# Mutating a minibinder against a CheW-like domain

A phenylalanine on a loop marks this site on a CheW-like domain-containing protein from Gammaproteobacteria, alongside hydrophobic strand residues and several acidic side chains.

Target sequence: MAEAPAWLLTLDAELRAAVGEREMIHLVQAPALFAIPDTPPYCRHVLLWQDEIVPVLDLAAWLRGDRAAAKPPLVGIFAYQTPTATIAYGALPLLAAPARRRVSDDQACALPEQPPGWARVALSCFREGDRPVPILDLPYLFSGALPHDIHPLAETKQGAIRQ

Starting 66-residue minibinder: MKKFFKSEEDLKEILKEFTSFYNKIKEEIDEDLSSEEIIEIAKKHFPKKSKKGRKQMLRLTKFFLG

The two are predicted to dock like this:
Amino acid sequence: MAEAPAWLLTLDAELRAAVGEREMIHLVQAPALFAIPDTPPYCRHVLLWQDEIVPVLDLAAWLRGDRAAAKPPLVGIFAYQTPTATIAYGALPLLAAPARRRVSDDQACALPEQPPGWARVALSCFREGDRPVPILDLPYLFSGALPHDIHPLAETKQGAIRQ
Amino acid sequence: MKKFFKSEEDLKEILKEFTSFYNKIKEEIDEDLSSEEIIEIAKKHFPKKSKKGRKQMLRLTKFFLG
């Protein structure tokens, strides 16, 4: 693959990631979010989109070990293919509108070591300038396998364990 | 988002259905439930829900329960 289109996501001031061209579906300003009780701290809300209840995963919060924001000013809606070949939707709070990029194999680089959770949530990584940009594994992100927190000493293999 | 919802009542009904299902599964989560087990519970509690709707509830339940 010589070049592929992608969307650059700004998750917060310091965290960037990317998804494939066909994965970015819609961008919503200040959406109405609905809290679900007794959920993990990084995912306490859903939104409604086209008669779908779409889970909202605050990936920046998960990576930093923080709670999800209650009223993100901007949320991206993404589509992904489940392991059973159906289409599902998930939402990620964003700090800024996604930007289009063309990514070549020449830009490949190692995943960032910090924060430590990138290896669990990214398929690969490319460099934009001096910054690595992980490419997200959306089916995994919305699978329910993410651990409830990221403590480096205890959490290196927690992605498959729900506790 | 107005194009994504027919009415506020539609939204409230969808959320009621999910909350009811989620609370049922949460009561039974002390052990790992397989995807098949969760689907069977959904069939019993929402017999008129479409196959697509039950799979949606399964995905949301697994996502939020971790």
């Amino acid at each position: 693959m010589a070049e592929a289109p992608a969307w650059l996501l700004t998750l917060d001031a310091e965290l960037r990631a990317a998804v494939g061209e066909r994965e970015m579906i819609h961008l919503v300003q200040a959406p109405a979010l609905f809290a679900i009780p007794d959920t993990p701290p990084y995912c306490r809300h859903v939104l409604l989109w086209q008669d779908e209840i779409v889970p909202v995963l605050d990936l920046a919060a998960w990576l930093r070990g923080d709670r999800a924001a209650a009223k993100p000013p901007l949320v991206g809606i993404f589509a992904y293919q489940t392991p059973t070949a159906t289409i599902a939707y998930g939402a990620l709070p964003l700090l800024a509108a996604p930007a289009r990029r063309r990514v070549s194999d020449d830009q490949a680089c190692a995943l960032p070591e910090q924060p430590p959770g990138w290896a669990r949530v990214a398929l690969s990584c490319f460099r934009e300038g001096d910054r690595p940009v992980p490419i997200l594994d959306l089916p995994y992100l919305f699978s329910g396998a993410l651990p409830h927190d990221i403590h480096p000493l205890a959490e290196t293999k927690q992605g498959a364990i729900r506790q | 988002m107005k194009k994504f919802f027919k009415s506020e009542e539609d939204l409230k009904e969808i959320l009621k259905e999910f909350t009811s299902f989620y609370n049922k599964i949460k009561e039974e989560i002390d052990e790992d439930l397989s995807s098949e087990e969760i689907i069977e519970i959904a069939k019993k509690h929402f017999p008129k829900k479409s196959k697509k709707g039950r799979k949606q509830m399964l995905r949301l339940t697994k996502f939020f329960l971790g």

That loop residue, target Phe34, initially met the binder's first helix, while the third helix lay against target Glu52, Ile53, Pro55 and Phe142. None of these binders was made or tested, so all structures and outcomes are computed predictions.

## Round 1: Y22R/D32S

Taking on Y22R/D32S was predicted to enhance engagement, and both mutations were kept. In the first helix, binder Tyr22 had touched target Ile36 and hydrogen-bonded to the Asp38 backbone. Arginine instead bonded to the target's Pro37 backbone and lay against Asp38, whose negative charge plausibly suited it. Binder position 32 made no steady contact either way, though the mutations were not tried separately.

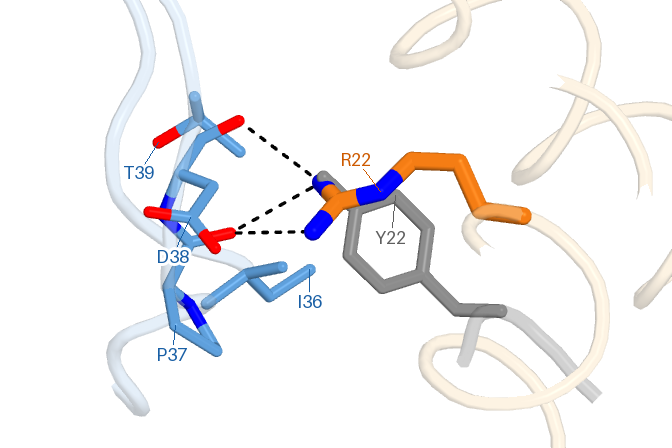
Y22R near target Ile36, Pro37 and Asp38, with the old side chain gray, the new one orange and target residues blue. The close-ups each come from a single predicted structure, whose polar contacts are dashed; a bond that most other predictions lack is treated as absent in the text.

## Round 2: R22T/K62L

R22T/K62L left a weaker predicted binder than the best design so far and was dropped. The variant could not be placed reliably. Threonine was probably too short to reproduce arginine's contacts with target Pro37 and Asp38, while binder Lys62 had only grazed target Ser143 and Gly144.

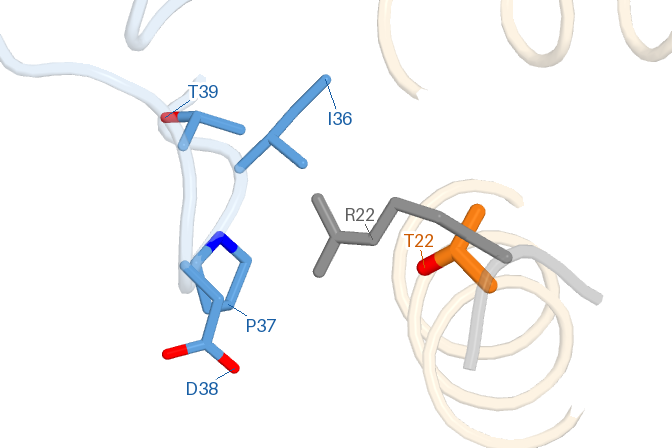
R22T beside target Pro37 and Asp38.

## Round 3: L11M/L15Y

The L11M/L15Y variant was expected to bind less strongly and was set aside. In the first helix, binder Leu11 had rested on target Phe34 and Ile53, and binder Leu15 on target Ile36 and Val46. Longer or bulkier replacements may have crowded this hydrophobic patch, but their placement was uncertain.

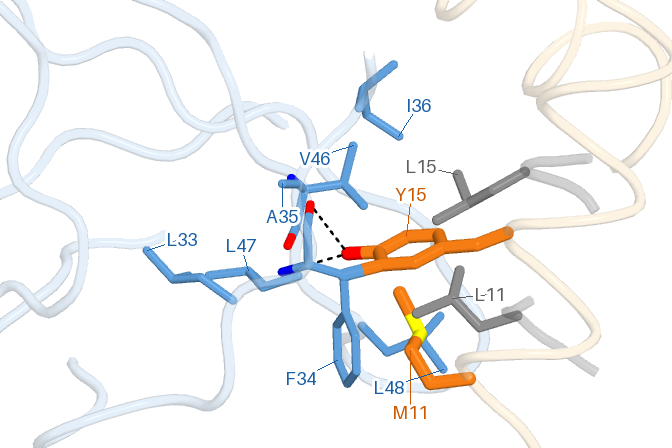
L15Y and L11M near target Phe34, Ile36 and Val46.

## Round 4: R22H/L60W/K62F

R22H/L60W/K62F seemed to diminish predicted affinity sharply and was discarded. No dependable complex emerged. Tryptophan may have been too large where binder Leu60 had met target Ile53, although losing the arginine or adding a ring at binder position 62 could also have contributed.

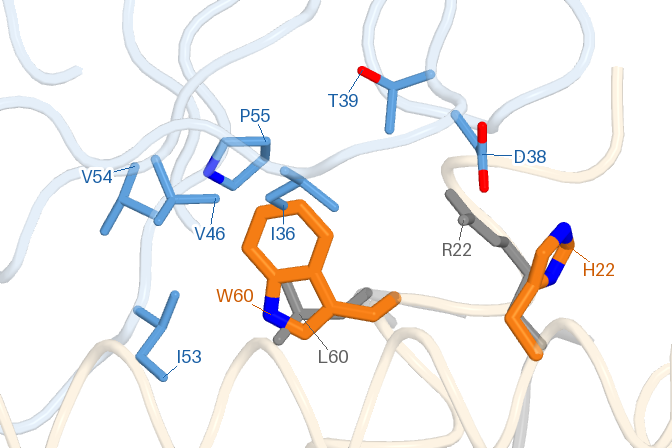
L60W and R22H with target Asp38, Ile53 and Pro55.

## Round 5: L60Y/K62S/F63K

The L60Y/K62S/F63K variant showed far poorer computed binding and was rejected. Binder Phe63, in the third helix, had nestled among target Cys43, Pro55, Leu57 and Phe142. The new arrangement was unresolved, but lysine would put a charge into that greasy pocket, and tyrosine would add bulk beside target Ile53.

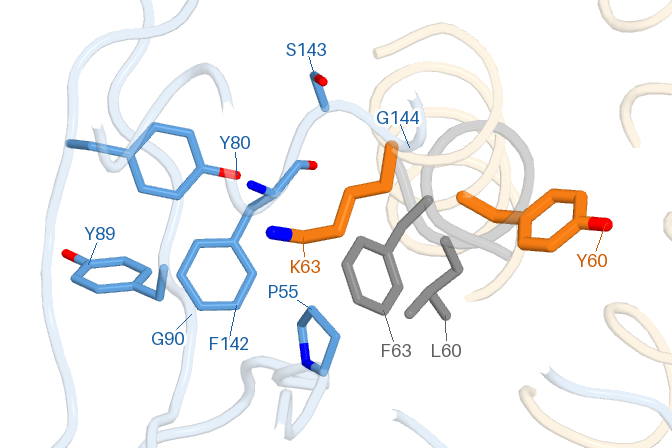
F63K and L60Y laid onto the earlier design's pose, near target Pro55 and Phe142.

## Round 6: Q56K/L60K

With Q56K/L60K in place, the binder was predicted to fall far short of the best design so far, which stayed. Binder Gln56 and Leu60 had both touched target Ile53, with the glutamine also hydrogen-bonding to its backbone. Lysines presumably suited that hydrophobic spot poorly, though no trustworthy structure confirmed it.

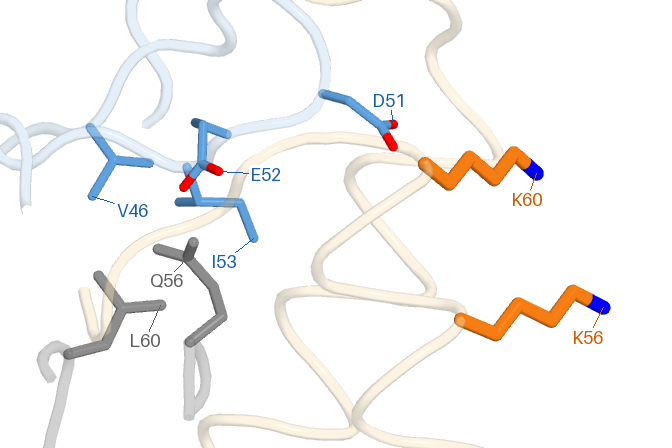
Q56K and L60K laid onto the earlier design's pose, near target Glu52 and Ile53.

## Round 7: R22K/N23K/K52R

Adopting R22K/N23K/K52R was predicted to impair engagement, so it was dropped. Binder Asn23 had lacked steady contacts, and Lys52 had only brushed target Asp51 and Glu52. The new geometry was uncertain, but positive charge alone may not have replaced arginine's reach and hydrogen bonding at binder position 22.

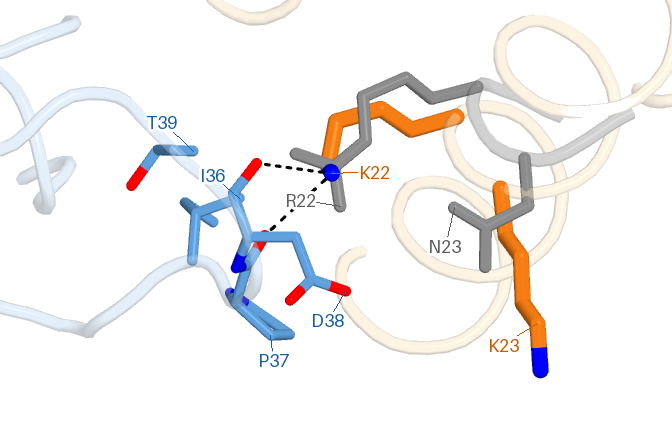
R22K and N23K near target Pro37 and Asp38.

## Round 8: S7N/F63S

S7N/F63S left a much weaker predicted binder, with no convincing placement, and was discarded. Binder Ser7 had hardly reached target Leu48. The likelier cause was removing the binder's Phe63 ring, since a small polar serine could scarcely fill its pocket.

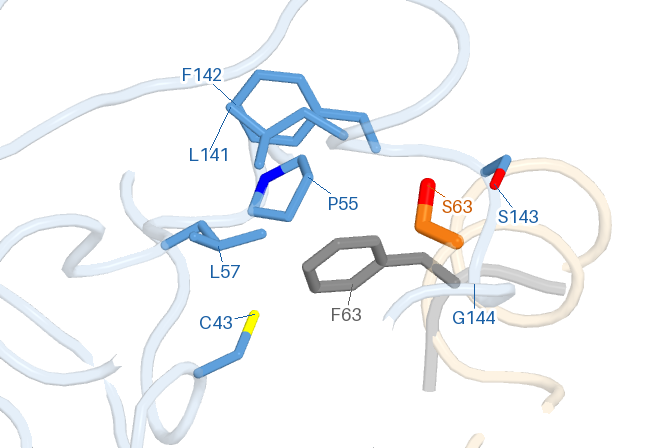
F63S among target Cys43, Pro55, Leu57 and Phe142.

## Round 9: L11V

The L11V variant was expected to bind far more strongly and became the best design so far. Valine retained leucine's contacts with target Phe34 and Ile53 and added Leu48. Binder Phe5 also settled against target Leu48, and the backbones of binder Phe4 and Phe5 gained hydrogen bonds to target Asp51, although binder Gln56 lost some packing. The shorter side chain apparently let the neighboring loop seat more closely.

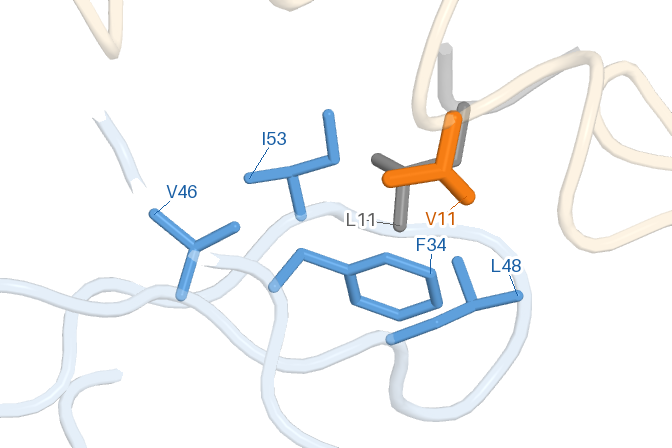
L11V against target Phe34, Leu48 and Ile53.

## Round 10: F4L/P47S

F4L/P47S seemed to enhance predicted affinity and was carried forward. Binder residue 4 kept its backbone hydrogen bond to target Asp51, which needs no aromatic ring, and binder loop position 47 still made no steady contact. Elsewhere, binder Lys3 gained contact with target Asp51, and binder Arg22 formed a salt bridge with target Asp38. Either mutation might have helped indirectly.

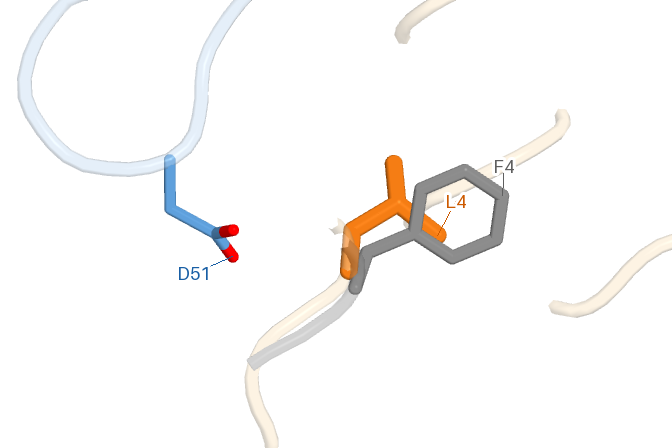
F4L beside target Asp51.

## Round 11: Q56Y/R59M/F63W

The Q56Y/R59M/F63W variant showed poorer modelled binding and was not kept. Tryptophan preserved the pocket contacts, and tyrosine bonded to the backbone of target Asp51 instead of Ile53. Methionine touched target Ile53 and Pro55 but gave up arginine's salt bridge to Glu52 and hydrogen bond to the Ile87 backbone. Those losses, with others in the binder's N-terminal loop, may have outweighed the gains.

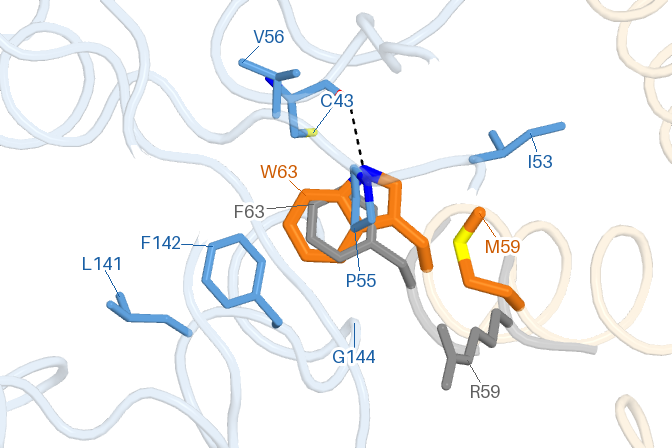
F63W and R59M near target Cys43, Ile53, Pro55 and Phe142.

## Round 12: E8T/R22I/G66Q

With E8T/R22I/G66Q, the binder was predicted to underperform the best design so far by a wide margin, and it was dropped. Binder position 8 still touched target Phe34, and the binder's last residue stayed peripheral. Isoleucine lost arginine's bonds to target Pro37 and Asp38, which a new salt bridge from binder Lys26 apparently could not offset.

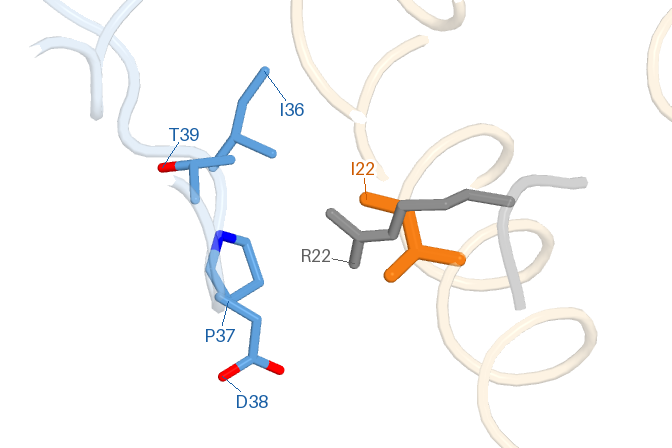
R22I beside target Ile36, Pro37 and Asp38.

## Round 13: F5E/E8L

Taking on F5E/E8L was predicted to impair engagement severely, and neither was kept. Binder Leu8 maintained contact with target Phe34. Binder Glu5, however, lost phenylalanine's hold on target Leu48, Asp51 and Ile53, and the preceding loop residues let go too. Lost hydrophobic packing and repulsion from target Asp51 were both plausible causes.

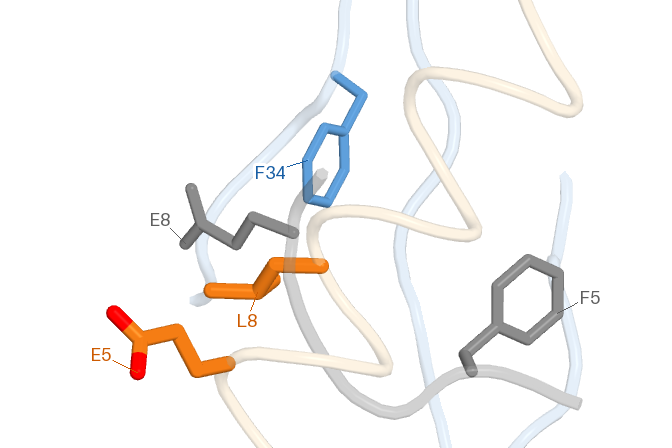
F5E and E8L with target Phe34, the old binder laid onto the new pose.

## Round 14: E8F/R22M/R59N

E8F/R22M/R59N left a weaker predicted binder and was set aside. Binder Phe8 reached target Ala32 as well as Phe34, but binder Met22 only skimmed the target, and Asn59 had no steady partner. The added packing seemingly did not repay the lost salt bridges to target Asp38 and Glu52.

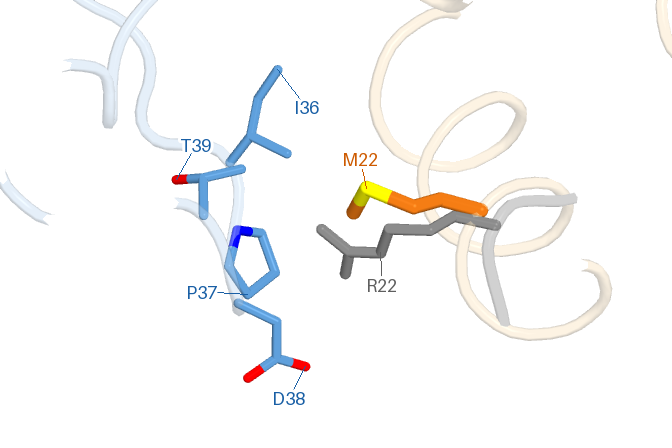
R22M near target Ile36, Pro37 and Asp38.

## Round 15: K26E/Q56E/F64M

The K26E/Q56E/F64M variant was expected to bind far less strongly and was rejected. Binder Phe64 had covered target Ile36, Thr39, Cys43 and Val46. Methionine retained only Ile36 of these, while its backbone bonded to target His148. Binder Glu56 lost the hydrogen bond to target Ile53, and both glutamates brought negative charge toward acidic target residues, probably adding to the cost.

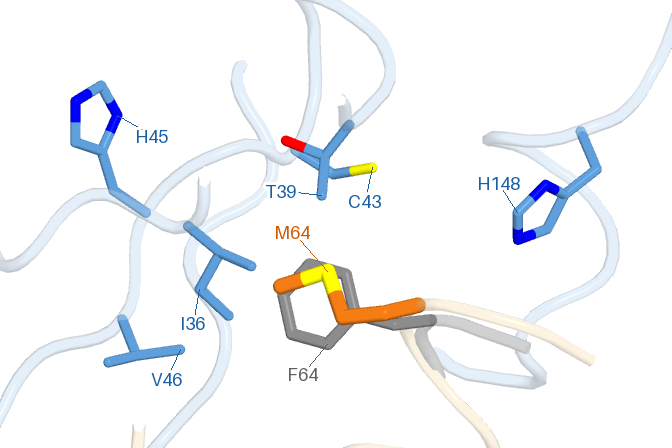
F64M with target Ile36, Thr39, Cys43, Val46 and His148.

## Round 16: I14A/K26H/L58Y

I14A/K26H/L58Y appeared to raise predicted affinity, giving a new best design so far. Alanine largely surrendered isoleucine's contact with target Ile53, while binder Leu15 traded target Phe34 for Ile53 and binder Thr19 reached target Pro37. Binder His26 and Tyr58 made no steady contacts. The smaller residue may have let the first helix resettle, though its contribution was not isolated.

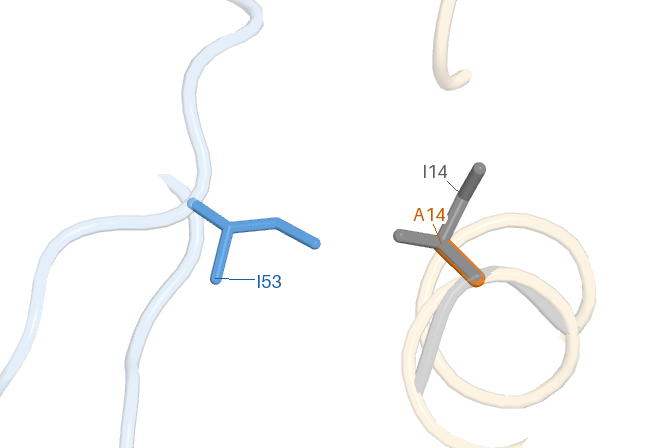
I14A beside target Ile53.

## Round 17: K3P/I39L

The K3P/I39L variant showed essentially unchanged predicted binding and was not adopted. Proline loosened lysine's contact with target Asp51, and position 39, in the binder's second helix, stayed off the interface. Binder Arg59 lost its salt bridge to target Glu52, and the contacts did not explain why this cost so little.

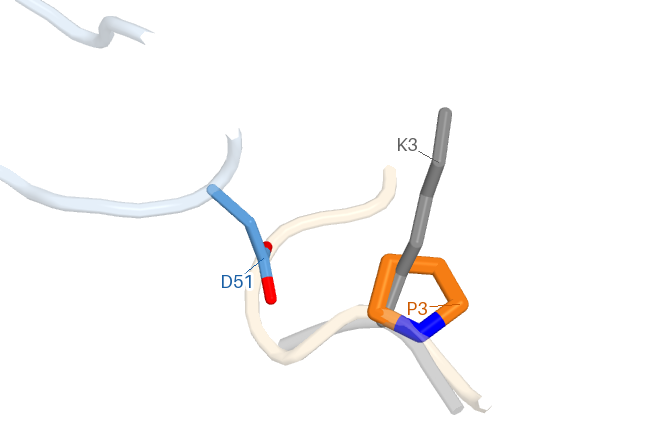
K3P beside target Asp51.

## The final design and what the target wants

The best design overall came from round 16 and was predicted to bind far better than the start. It carried F4L/L11V/I14A/Y22R/K26H/D32S/P47S/L58Y.

Final sequence: MKKLFKSEEDVKEALKEFTSFRNKIHEEIDESLSSEEIIEIAKKHFSKKSKKGRKQMYRLTKFFLG

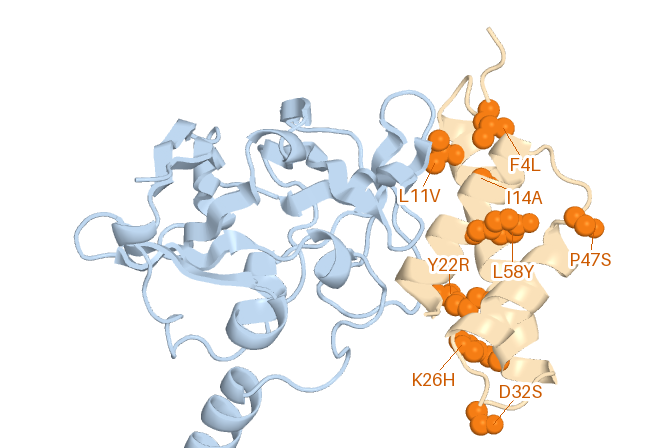
The whole final complex, with the target pale blue, the binder pale orange and side chains that differ from the start as orange spheres.

The predictions favored a closely fitted hydrophobic center. The binder's Phe5, a compact Val11 and Leu15 covered the target patch around Phe34, Val46, Leu48 and Ile53. Binder Phe63 supplied a ring for the pocket at target Pro55 and Phe142, and binder Phe64 another against target Ile36 and Val46. Around that center, they favored polar partners: binder Arg22 for target Pro37 and Asp38, Gln56 for the target's Ile53 backbone, Arg59 for target Glu52 and Ile87, and the binder's N-terminal backbone for target Asp51.

They disfavored charged or small polar replacements for binder Phe5 and Phe63, extra bulk at positions 15 and 60, lysine at 60, new acids facing the target's acidic residues, and every tried replacement of Arg22. Only L11V was tried alone, so the other preferences remain inferences from combined mutations.